The target is 2-iminobutanoate/2-iminopropanoate deaminase from Gordonia: MSRVRLNGSAALHDGGFAYSATVAPGPLLFTAGISPLDADGVVEAPGDVVAQTRKCLQNLSVVLAEQGASMADIAKLTIYVAERLQVDLSVAWDAVVAEFGSEIPPAMMLGVTVLPYDEQVVEIEAIAAPGRG

The starting binder is an antibody Fv: VH: DVQLQESGPSLVKPSQTLSLTCSVTGDSITRQYLSWIRKFPGNRLEYMGYVSPRGYTFYNPSLKSRISITRDTSKNQYYLDLNSVTTEDTATYYCANYLNYYWGQGTLVTVSA VL: DIVLTQSPATLSVTPGNSVSLSCRASQSIGYALHWYQQKSHESPRLLIKYAYQLESGIPSRFRGRGRGTRFRLSINSVETEDFGMYFCQQSRNILLTFGGGTKLEIK

Co-folded model of the target and the binder:
């Protein structure tokens, strides 16, 4: 059985994501901020929120798999978007829904001023609970 | 309440550039991800590309050498240019937002000598 | 490119009966599969997004299911306004692709 239990809310609007996650005892896996870099360390699709969100999720999956975890083990997801429009957040969220479907962990999406690589507009970090509880 | 409408010629000769306009009402194009999609005879749909709020573009690789998507923010219009057309480019062309919630009515463009 | 294969190409049905349309992806696309209806002389209309989420204003007789590479669109008790073309579309990849369509026609 997964160590991560996703909880909705009986009182709040159903936003299509979990409002909280409960994690059974065991180790936690914290990722760095995952950037939309290709194999050569270059930012993919400069300035493109759509493409970069998808690349960050792909790179996150790789990072998790190297530690024996999968996207299903994520207990908390944070998405940073270096843009200013709600539509930029909406297209980034589209990629999140495409990845998780109805099983979206607690997620926070923030507009930020700048990210560390030239032409980078998306960065993602996660907390995961690999293993069985 | 975003509305999109295509306009442009219905007949283009081979080797010329197919040029279409999408007029957008209900929101500024600087706040939208805007796409072109075409439907060939026989009902095959092809995604052609999009332009982002800041003007960044993505193009279908099969079209990359021939396609250009541009904008005029003062007119709230965005454009499709497809160079060096052949009869195989005959299709109904749609403008749509990236998430495909809003589609134009479509315009048939025939490529014929 | 992610290839979507729809079957059958044509489906004949008597109104009142139920049908199921298939879409198969060439690789896993998670839940990133969407269904459109297109009637003659109209623009495509989004019915279901992300495999199962029914769009506002779409009748509850439409239902999507599936995950990964195999997806289905079900229509319970087909009505005369349901006849037309149905397309699946994936958004897992930045290059969006569509299936070849299923024509739903009156038997």
């Amino acid at each position: 059985m997964s160590r991560v239990r996703l909880n909705g809310s009986a009182a709040l609007h159903d936003g299509g994501f979990a409002y909280s996650a409960t994690v059974a005892p065991g180790p936690l896996l914290f990722t760095a901020g995952i950037s939309p870099l290709d194999a050569d360390g270059v930012v993919e699709a400069p300035g493109d929120v759509v493409a970069q969100t998808r690349k960050c999720l792909q790179n996150l999956s790789v990072v998790l798999a190297e530690q024996g975890a999968s996207m299903a083990d994520i207990a908390k997801l944070t998405i940073y978007v270096a843009e200013r429009l709600q539509v930029d957040l909406s297209v980034a969220w589209d990629a999140v829904v495409a990845e998780f479907g109805s099983e979206i962990p607690p997620a926070m999406m923030l507009g930020v001023t700048v990210l560390p690589y030239d032409e980078q507009v998306v960065e993602i970090e996660a907390i995961a609970a690999p293993g069985r509880g | 309440d975003v509305q999109l409408q295509e306009s442009g010629p219905s007949l283009v000769k081979p080797s010329q550039t197919l040029s279409l306009t999408c007029s957008v009402t209900g929101d500024s194009i600087t706040r939208q991800y805007l796409s072109w999609i075409r439907k060939f005879p026989g009902n095959r749909l092809e995604y052609m590309g999009y332009v982002s709020p800041r003007g960044y573009t993505f193009y279908n690789p099969s079209l990359k050498s021939r396609i250009s998507i541009t904008r005029d923010t003062s007119k709230n219009q965005y454009y499709l240019d497809l160079n060096s057309v052949t009869t195989e480019d005959t299709a109904t062309y749609y403008c749509a937002n990236y998430l495909n919630y809003y589609w134009g009515q479509g315009t048939l463009v025939t490529v014929s000598a | 490119d992610i290839v979507l294969t729809q079957s059958p190409a044509t489906l004949s049905v008597t109104p009142g009966n139920s049908v199921s349309l298939s879409c198969r992806a060439s690789q896993s696309i998670g839940y990133a599969l969407h269904w459109y209806q297109q009637k003659s002389h109209e623009s495509p209309r989004l019915l279901i997004k992300y495999a199962y989420q029914l769009e506002s204003g779409i009748p509850s007789r439409f239902r999507g299911r599936g995950r990964g590479t195999r997806f289905r669109l079900s229509i319970n008790s087909v009505e005369t306004e349901d006849f037309g073309m149905y397309f699946c579309q994936q958004s897992r990849n930045i290059l969006l692709t569509f299936g070849g369509g299923t024509k739903l026609e009156i038997k």

Binder residues carry the prefix H: (heavy chain) or L: (light chain), and unprefixed residues belong to the target. Numbering runs sequentially along each chain, without an antibody scheme.

The site is largely helical. Val50, Ala51, Leu85, Val87, Val91, Val97 and Ala98 offer nonpolar surface among the acidic Asp48, Glu83, Asp88, Asp94 and Glu99 and the basic Arg54. At the start, the heavy chain covers Asp48, Val50 and the stretch from Glu83 to Asp94, while the light chain meets Val50, Ala51, Arg54 and the stretch from Asp94 to Gly101. All structures and binding changes here are computed predictions, and none has been checked by experiment.

## Variant 1: H:Leu99Phe and L:Tyr50Ser

With H:Leu99Phe and L:Tyr50Ser, predicted binding is about the same as for the starting design. In CDR-H3, the leucine rests against Asp94, and the larger phenylalanine also reaches Ser90 and Val91. In CDR-L2, the tyrosine hydrogen-bonds to Asp94 and lies against it and Val97, whereas serine only grazes Val97. A gain on one chain may offset a loss on the other. The starting design remains the current lead.

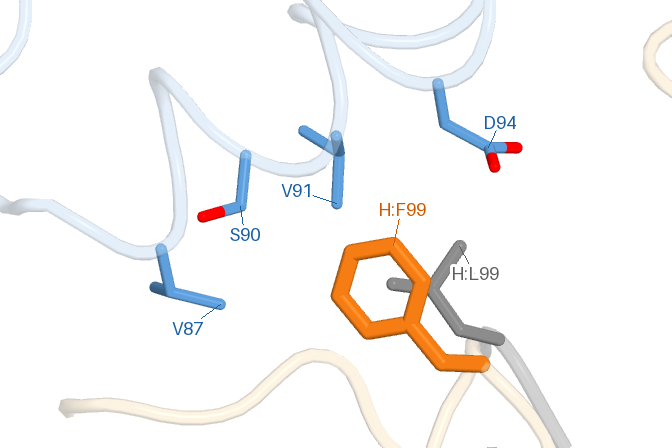
H:Leu99Phe is shown with the old side chain in gray, the new one in orange, and target residues Val87, Ser90, Val91 and Asp94 in blue. Throughout, dashed lines are the polar contacts of just the one model drawn; the text goes by what most predictions agree on, which may be fewer bonds.

## Variant 2: H:Tyr33Thr and L:Ile29Phe

The variant carrying H:Tyr33Thr and L:Ile29Phe is predicted to bind far worse and is dropped. H:Tyr33 in CDR-H1 sits among Val50, Val87 and Val91 and hydrogen-bonds to Asp88, while L:Ile29 in CDR-L1 just brushes Ala98. The variant cannot be placed reliably on the target, so its contacts are unknown. Threonine is probably too short to cover the valines and reach the aspartate, although the added bulk in CDR-L1 could also hurt.

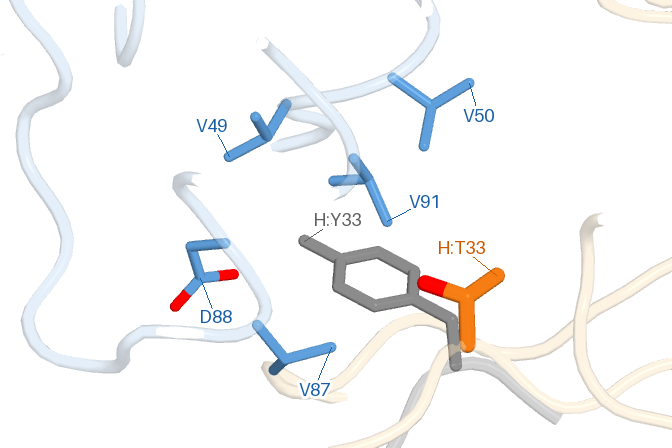
H:Tyr33Thr is overlaid on the earlier design's pose, near Val50, Val87, Asp88 and Val91.

## Variant 3: H:Tyr50Arg and L:Ile94Met

Pairing H:Tyr50Arg with L:Ile94Met makes the modelled interaction much weaker, so neither is kept. In the current lead, H:Tyr50 in CDR-H2 hydrogen-bonds to Asp48 and leans on it and Val50, and L:Ile94 in CDR-L3 covers Val50 and Ala51. No dependable complex emerges for the variant. Arginine might seem a good partner for Asp48, but it lacks an aromatic ring to lay against Val50. The methionine's share of the loss cannot be separated out.

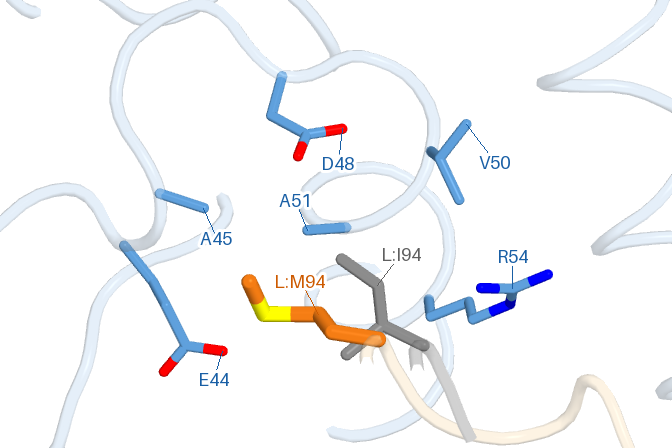
L:Ile94Met is shown with Asp48, Val50, Ala51 and Arg54.

## Variant 4: L:Arg92Tyr and L:Asn93Asp

The neighbouring CDR-L3 mutations L:Arg92Tyr and L:Asn93Asp leave predicted binding essentially unchanged, and the current lead stays. Tyrosine gives up the arginine's salt bridge and packing with Glu99 but retains the hydrogen bond to Arg54, which comes from the binder's backbone. Asparagine and aspartate both only skim Arg54. This suggests that the L:Arg92 salt bridge is dispensable, unless the aspartate makes up for it.

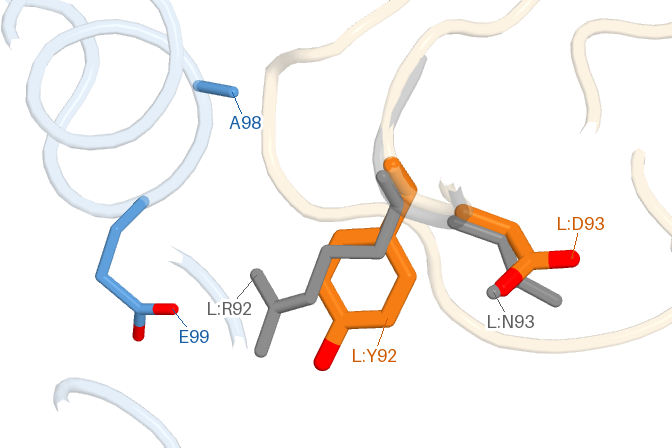
L:Arg92Tyr and L:Asn93Asp appear beside Ala98 and Glu99.

## Variant 5: H:Tyr33Trp and L:Arg92Gly

Together, H:Tyr33Trp and L:Arg92Gly are predicted to diminish binding sharply, and both are discarded. The modelled placement is too uncertain to show new contacts. Tryptophan is aromatic, but it is bulkier than tyrosine and has no hydroxyl for Asp88, so it may fit poorly among the valines. Glycine removes the side chain that pairs with Glu99 and may also loosen CDR-L3, whose backbone holds Arg54. Either mutation could be responsible.

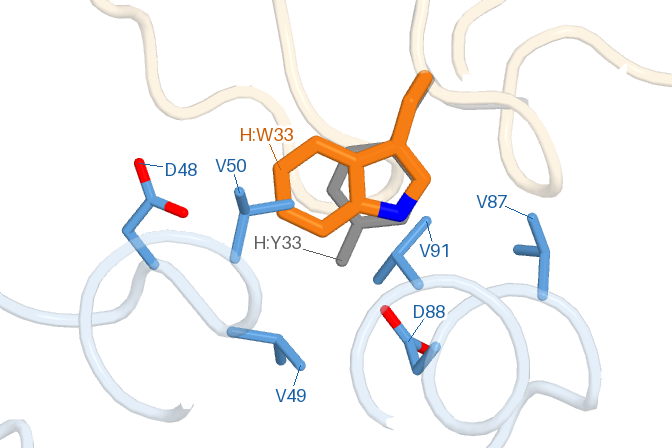
H:Tyr33Trp is superimposed on the earlier design's pose, with Val50, Val87, Asp88 and Val91.

## Variant 6: H:Tyr50Asp and L:Arg92Leu

After H:Tyr50Asp and L:Arg92Leu, the modelled interaction gets far weaker, and the current lead is unchanged. Again there is no trustworthy bound structure. Aspartate removes the ring that meets Val50 and would put a negative charge near Asp48. Leucine cannot form a salt bridge with Glu99, but variant 4 tolerates that loss, which makes the heavy-chain mutation the likelier cause.

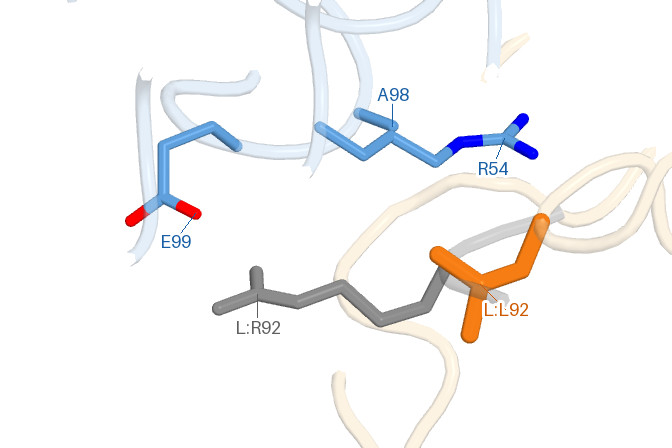
L:Arg92Leu is drawn with Arg54, Ala98 and Glu99.

## Variant 7: H:Arg31Tyr and H:Tyr50Leu

A binder with H:Arg31Tyr and H:Tyr50Leu is predicted to bind much worse and is set aside. H:Arg31 in CDR-H1 lies against Leu85 in the current lead, and the variant's own position on the target is unresolved. Leucine keeps some of the nonpolar character of H:Tyr50 but cannot hydrogen-bond to Asp48 through its side chain. Hydrophobicity alone therefore seems insufficient there, though the CDR-H1 mutation may contribute.

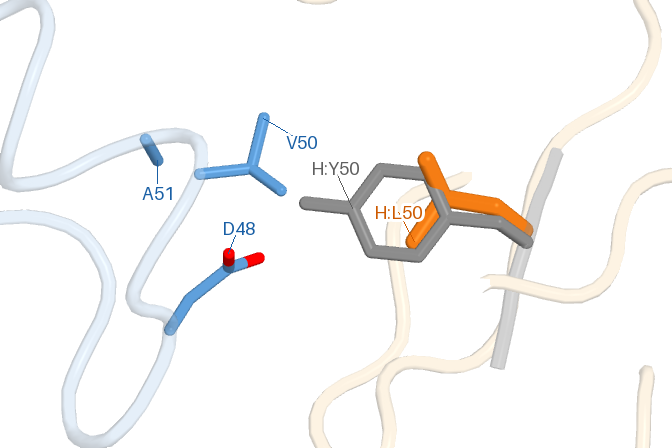
H:Tyr50Leu is placed on the earlier design's pose, next to Asp48, Val50 and Ala51.

## Variant 8: L:Gly30Lys and L:Ile94Val

Combining L:Gly30Lys with L:Ile94Val is predicted to boost binding. The glycine in CDR-L1 has no lasting contact with the target, whereas lysine lies along Glu99 and forms a salt bridge with it. Next door, L:Tyr31 gains packing and a backbone-to-backbone hydrogen bond with Ala98. The smaller valine keeps the isoleucine's contacts with Val50 and Ala51. The new contacts point to CDR-L1 as the source of the gain, though neither mutation is tested alone. This variant becomes the current lead.

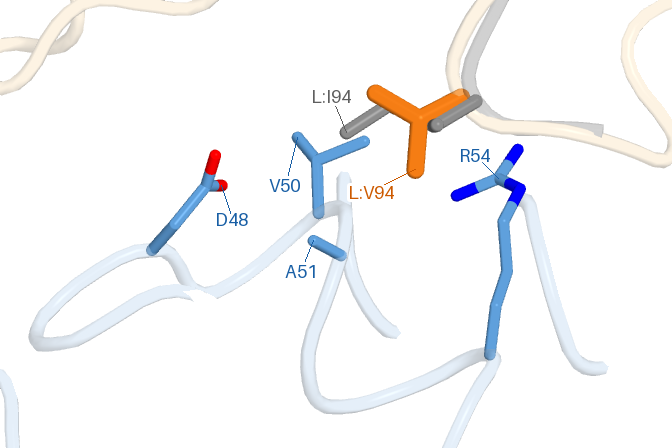
L:Ile94Val is shown near Asp48, Val50, Ala51 and Arg54.

## Variant 9: H:Phe58Tyr and L:Ala32Gly

With H:Phe58Tyr and L:Ala32Gly, the modelled interaction gets stronger, and both join the current lead. In CDR-H2, tyrosine makes only glancing contact with Asp48, as phenylalanine does. In CDR-L1, removing the alanine's methyl group reduces packing on Ala98 to a light touch, and elsewhere L:Val94 loses its contact with Val50. These contacts do not explain the improvement.

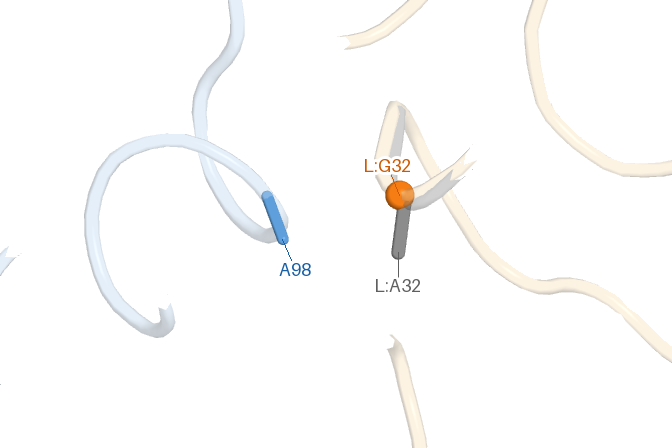
L:Ala32Gly appears next to Ala98.

## Variant 10: H:Asn100Arg and L:Asn93Asp

The variant carrying H:Asn100Arg and L:Asn93Asp is predicted to bind better and becomes the current lead. The asparagine in CDR-H3 has no stable partner on the target, but the longer, positive arginine forms a salt bridge with Asp94. Nearby, H:Tyr98 picks up a hydrogen bond to Arg54 and packing against Val91, while H:Arg31 loses contact with Leu85. L:Asp93, like the asparagine it replaces, hardly meets Arg54. It also appears in the neutral variant 4, so the arginine is the more plausible contributor, although its effect is not isolated.

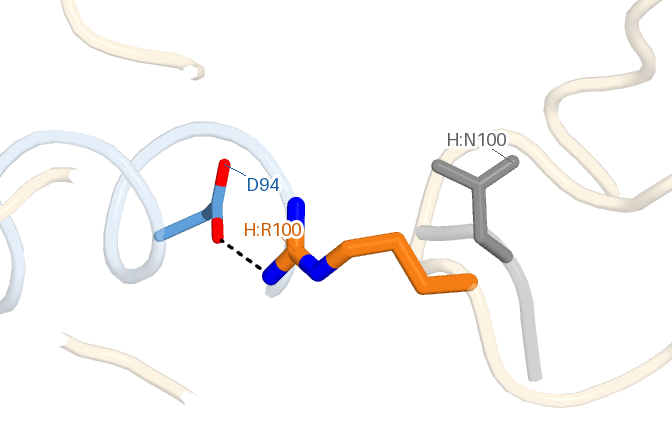
H:Asn100Arg is drawn with Asp94.

## Variant 11: H:Leu99Phe and L:Tyr52His

Introducing H:Leu99Phe and L:Tyr52His makes little difference to predicted binding, and neither is carried forward. H:Leu99 by now contacts Ser90, Val91 and Asp94, so phenylalanine reaches nothing new. L:Tyr52 in CDR-L2 rests on Gly101 and Ser102 and hydrogen-bonds to their backbone, while histidine holds no steady contact. H:Tyr98 switches its hydrogen bond from Arg54 to Asp94, and H:Arg100 loses its salt bridge. The contacts leave it unclear why these losses cost so little.

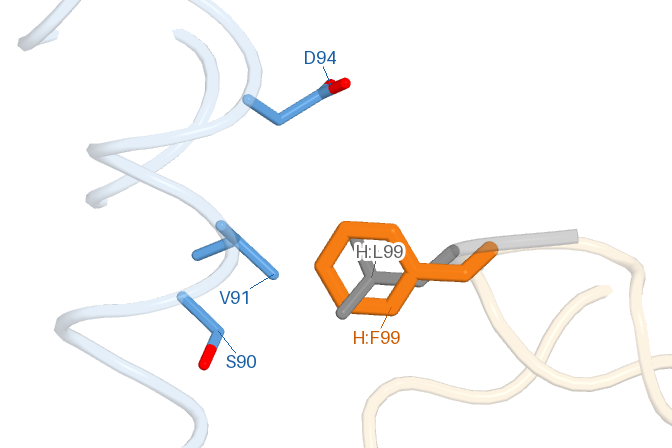
H:Leu99Phe is shown alongside Ser90, Val91 and Asp94.

## Variant 12: H:Tyr50Met and L:Asp93Tyr

The mutations H:Tyr50Met and L:Asp93Tyr are predicted to diminish binding greatly, so the current lead stands. Methionine loses both the hydrogen bond to Asp48 and the packing on Val50, and merely brushes Asp48. L:Tyr93 is as peripheral to Arg54 as the aspartate. Contacts also disappear between H:Tyr33 and Val50, H:Leu99 and Val91, and H:Arg100 and Asp94. Taken with variants 3, 6 and 7, this suggests that H:Tyr50 helps seat the heavy chain as a whole.

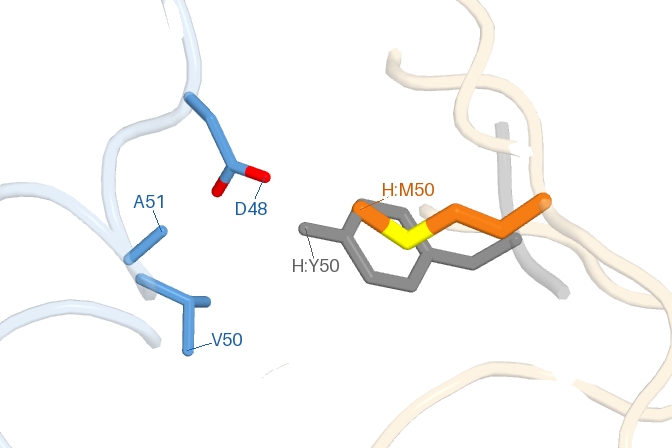
H:Tyr50Met appears with Asp48, Val50 and Ala51.

## Variant 13: H:Tyr33His and L:Val94Glu

When H:Tyr33His is paired with L:Val94Glu, the modelled interaction gets much weaker, and the pair is dropped. The binder sits differently on the target. Histidine contacts Val87 and Ser90, without the tyrosine's hold on Val50, Asp88 and Val91, and glutamate lies against Leu85, whereas the valine meets Ala51. The smaller ring may anchor poorly, or a negative charge may be unwelcome near Ala51 and Asp48.

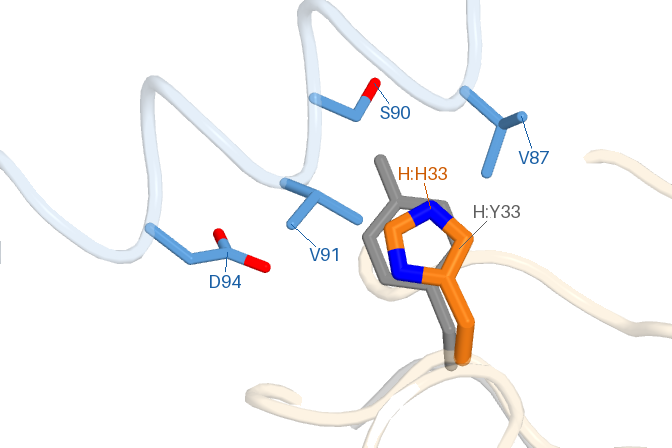
H:Tyr33His is shown with the old binder overlaid on the new pose, near Val87, Ser90, Val91 and Asp94.

## Variant 14: H:Pro53Tyr and H:Tyr98Met

With H:Pro53Tyr and H:Tyr98Met, the binder is predicted to bind far worse, and neither mutation is kept. In the current lead, H:Pro53 in CDR-H2 sits against Leu85, and H:Tyr98 in CDR-H3 covers Val50 and Val91 while hydrogen-bonding to Arg54. The variant yields no reliable binding geometry. Replacing proline could reshape its loop, and methionine lacks the tyrosine's ring and hydroxyl, so either may account for the loss.

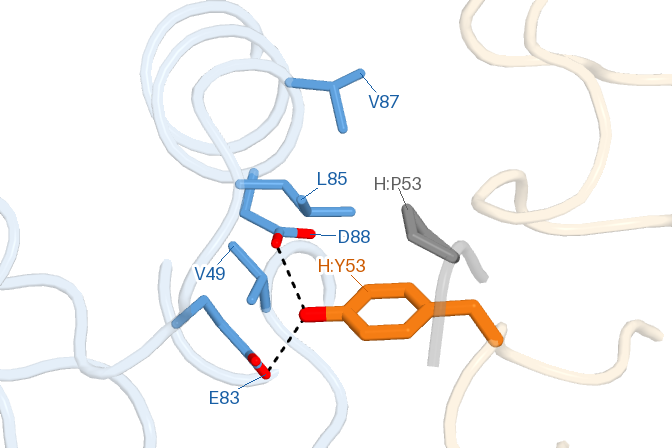
H:Pro53Tyr is drawn with Val49, Glu83, Leu85, Val87 and Asp88.

## The resulting design

The best design overall is variant 10, which is predicted to bind far better than the start. It carries H:Phe58Tyr, H:Asn100Arg, L:Gly30Lys, L:Ala32Gly, L:Asn93Asp and L:Ile94Val.

Its sequence is: VH: DVQLQESGPSLVKPSQTLSLTCSVTGDSITRQYLSWIRKFPGNRLEYMGYVSPRGYTYYNPSLKSRISITRDTSKNQYYLDLNSVTTEDTATYYCANYLRYYWGQGTLVTVSA VL: DIVLTQSPATLSVTPGNSVSLSCRASQSIKYGLHWYQQKSHESPRLLIKYAYQLESGIPSRFRGRGRGTRFRLSINSVETEDFGMYFCQQSRDVLLTFGGGTKLEIK

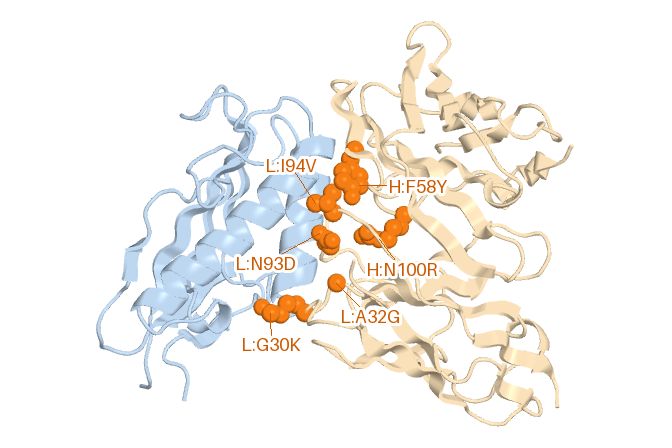
The whole final complex is shown with the target in pale blue, the binder in pale orange, and side chains that differ from the start as orange spheres.

## What the target wants

The predictions favor tyrosines around Val50 and Val91, each combining nonpolar packing with a hydrogen bond: H:Tyr33 to Asp88, H:Tyr50 to Asp48 and H:Tyr98 to Arg54. Every variant replacing one is predicted to bind far worse, though always with a second mutation present. The evidence is thinnest for H:Tyr98, which changes only together with H:Pro53.

Around this core, the predictions favor long, positive side chains facing the target's acids, with L:Lys30 at Glu99 and H:Arg100 at Asp94. A small nonpolar residue such as L:Val94 appears to suit Ala51, and the backbone of L:Ser91 and L:Arg92 holds Arg54. The side chains of H:Leu99, L:Tyr50, L:Tyr52 and L:Arg92 look more tolerant of change, at least in the neutral pairs tried.

The predictions argue against trading the core tyrosines for smaller, charged or aliphatic residues, or even for tryptophan or histidine at H:Tyr33. More tentatively, they disfavor an acid in place of L:Val94 and a bulky residue in place of H:Pro53.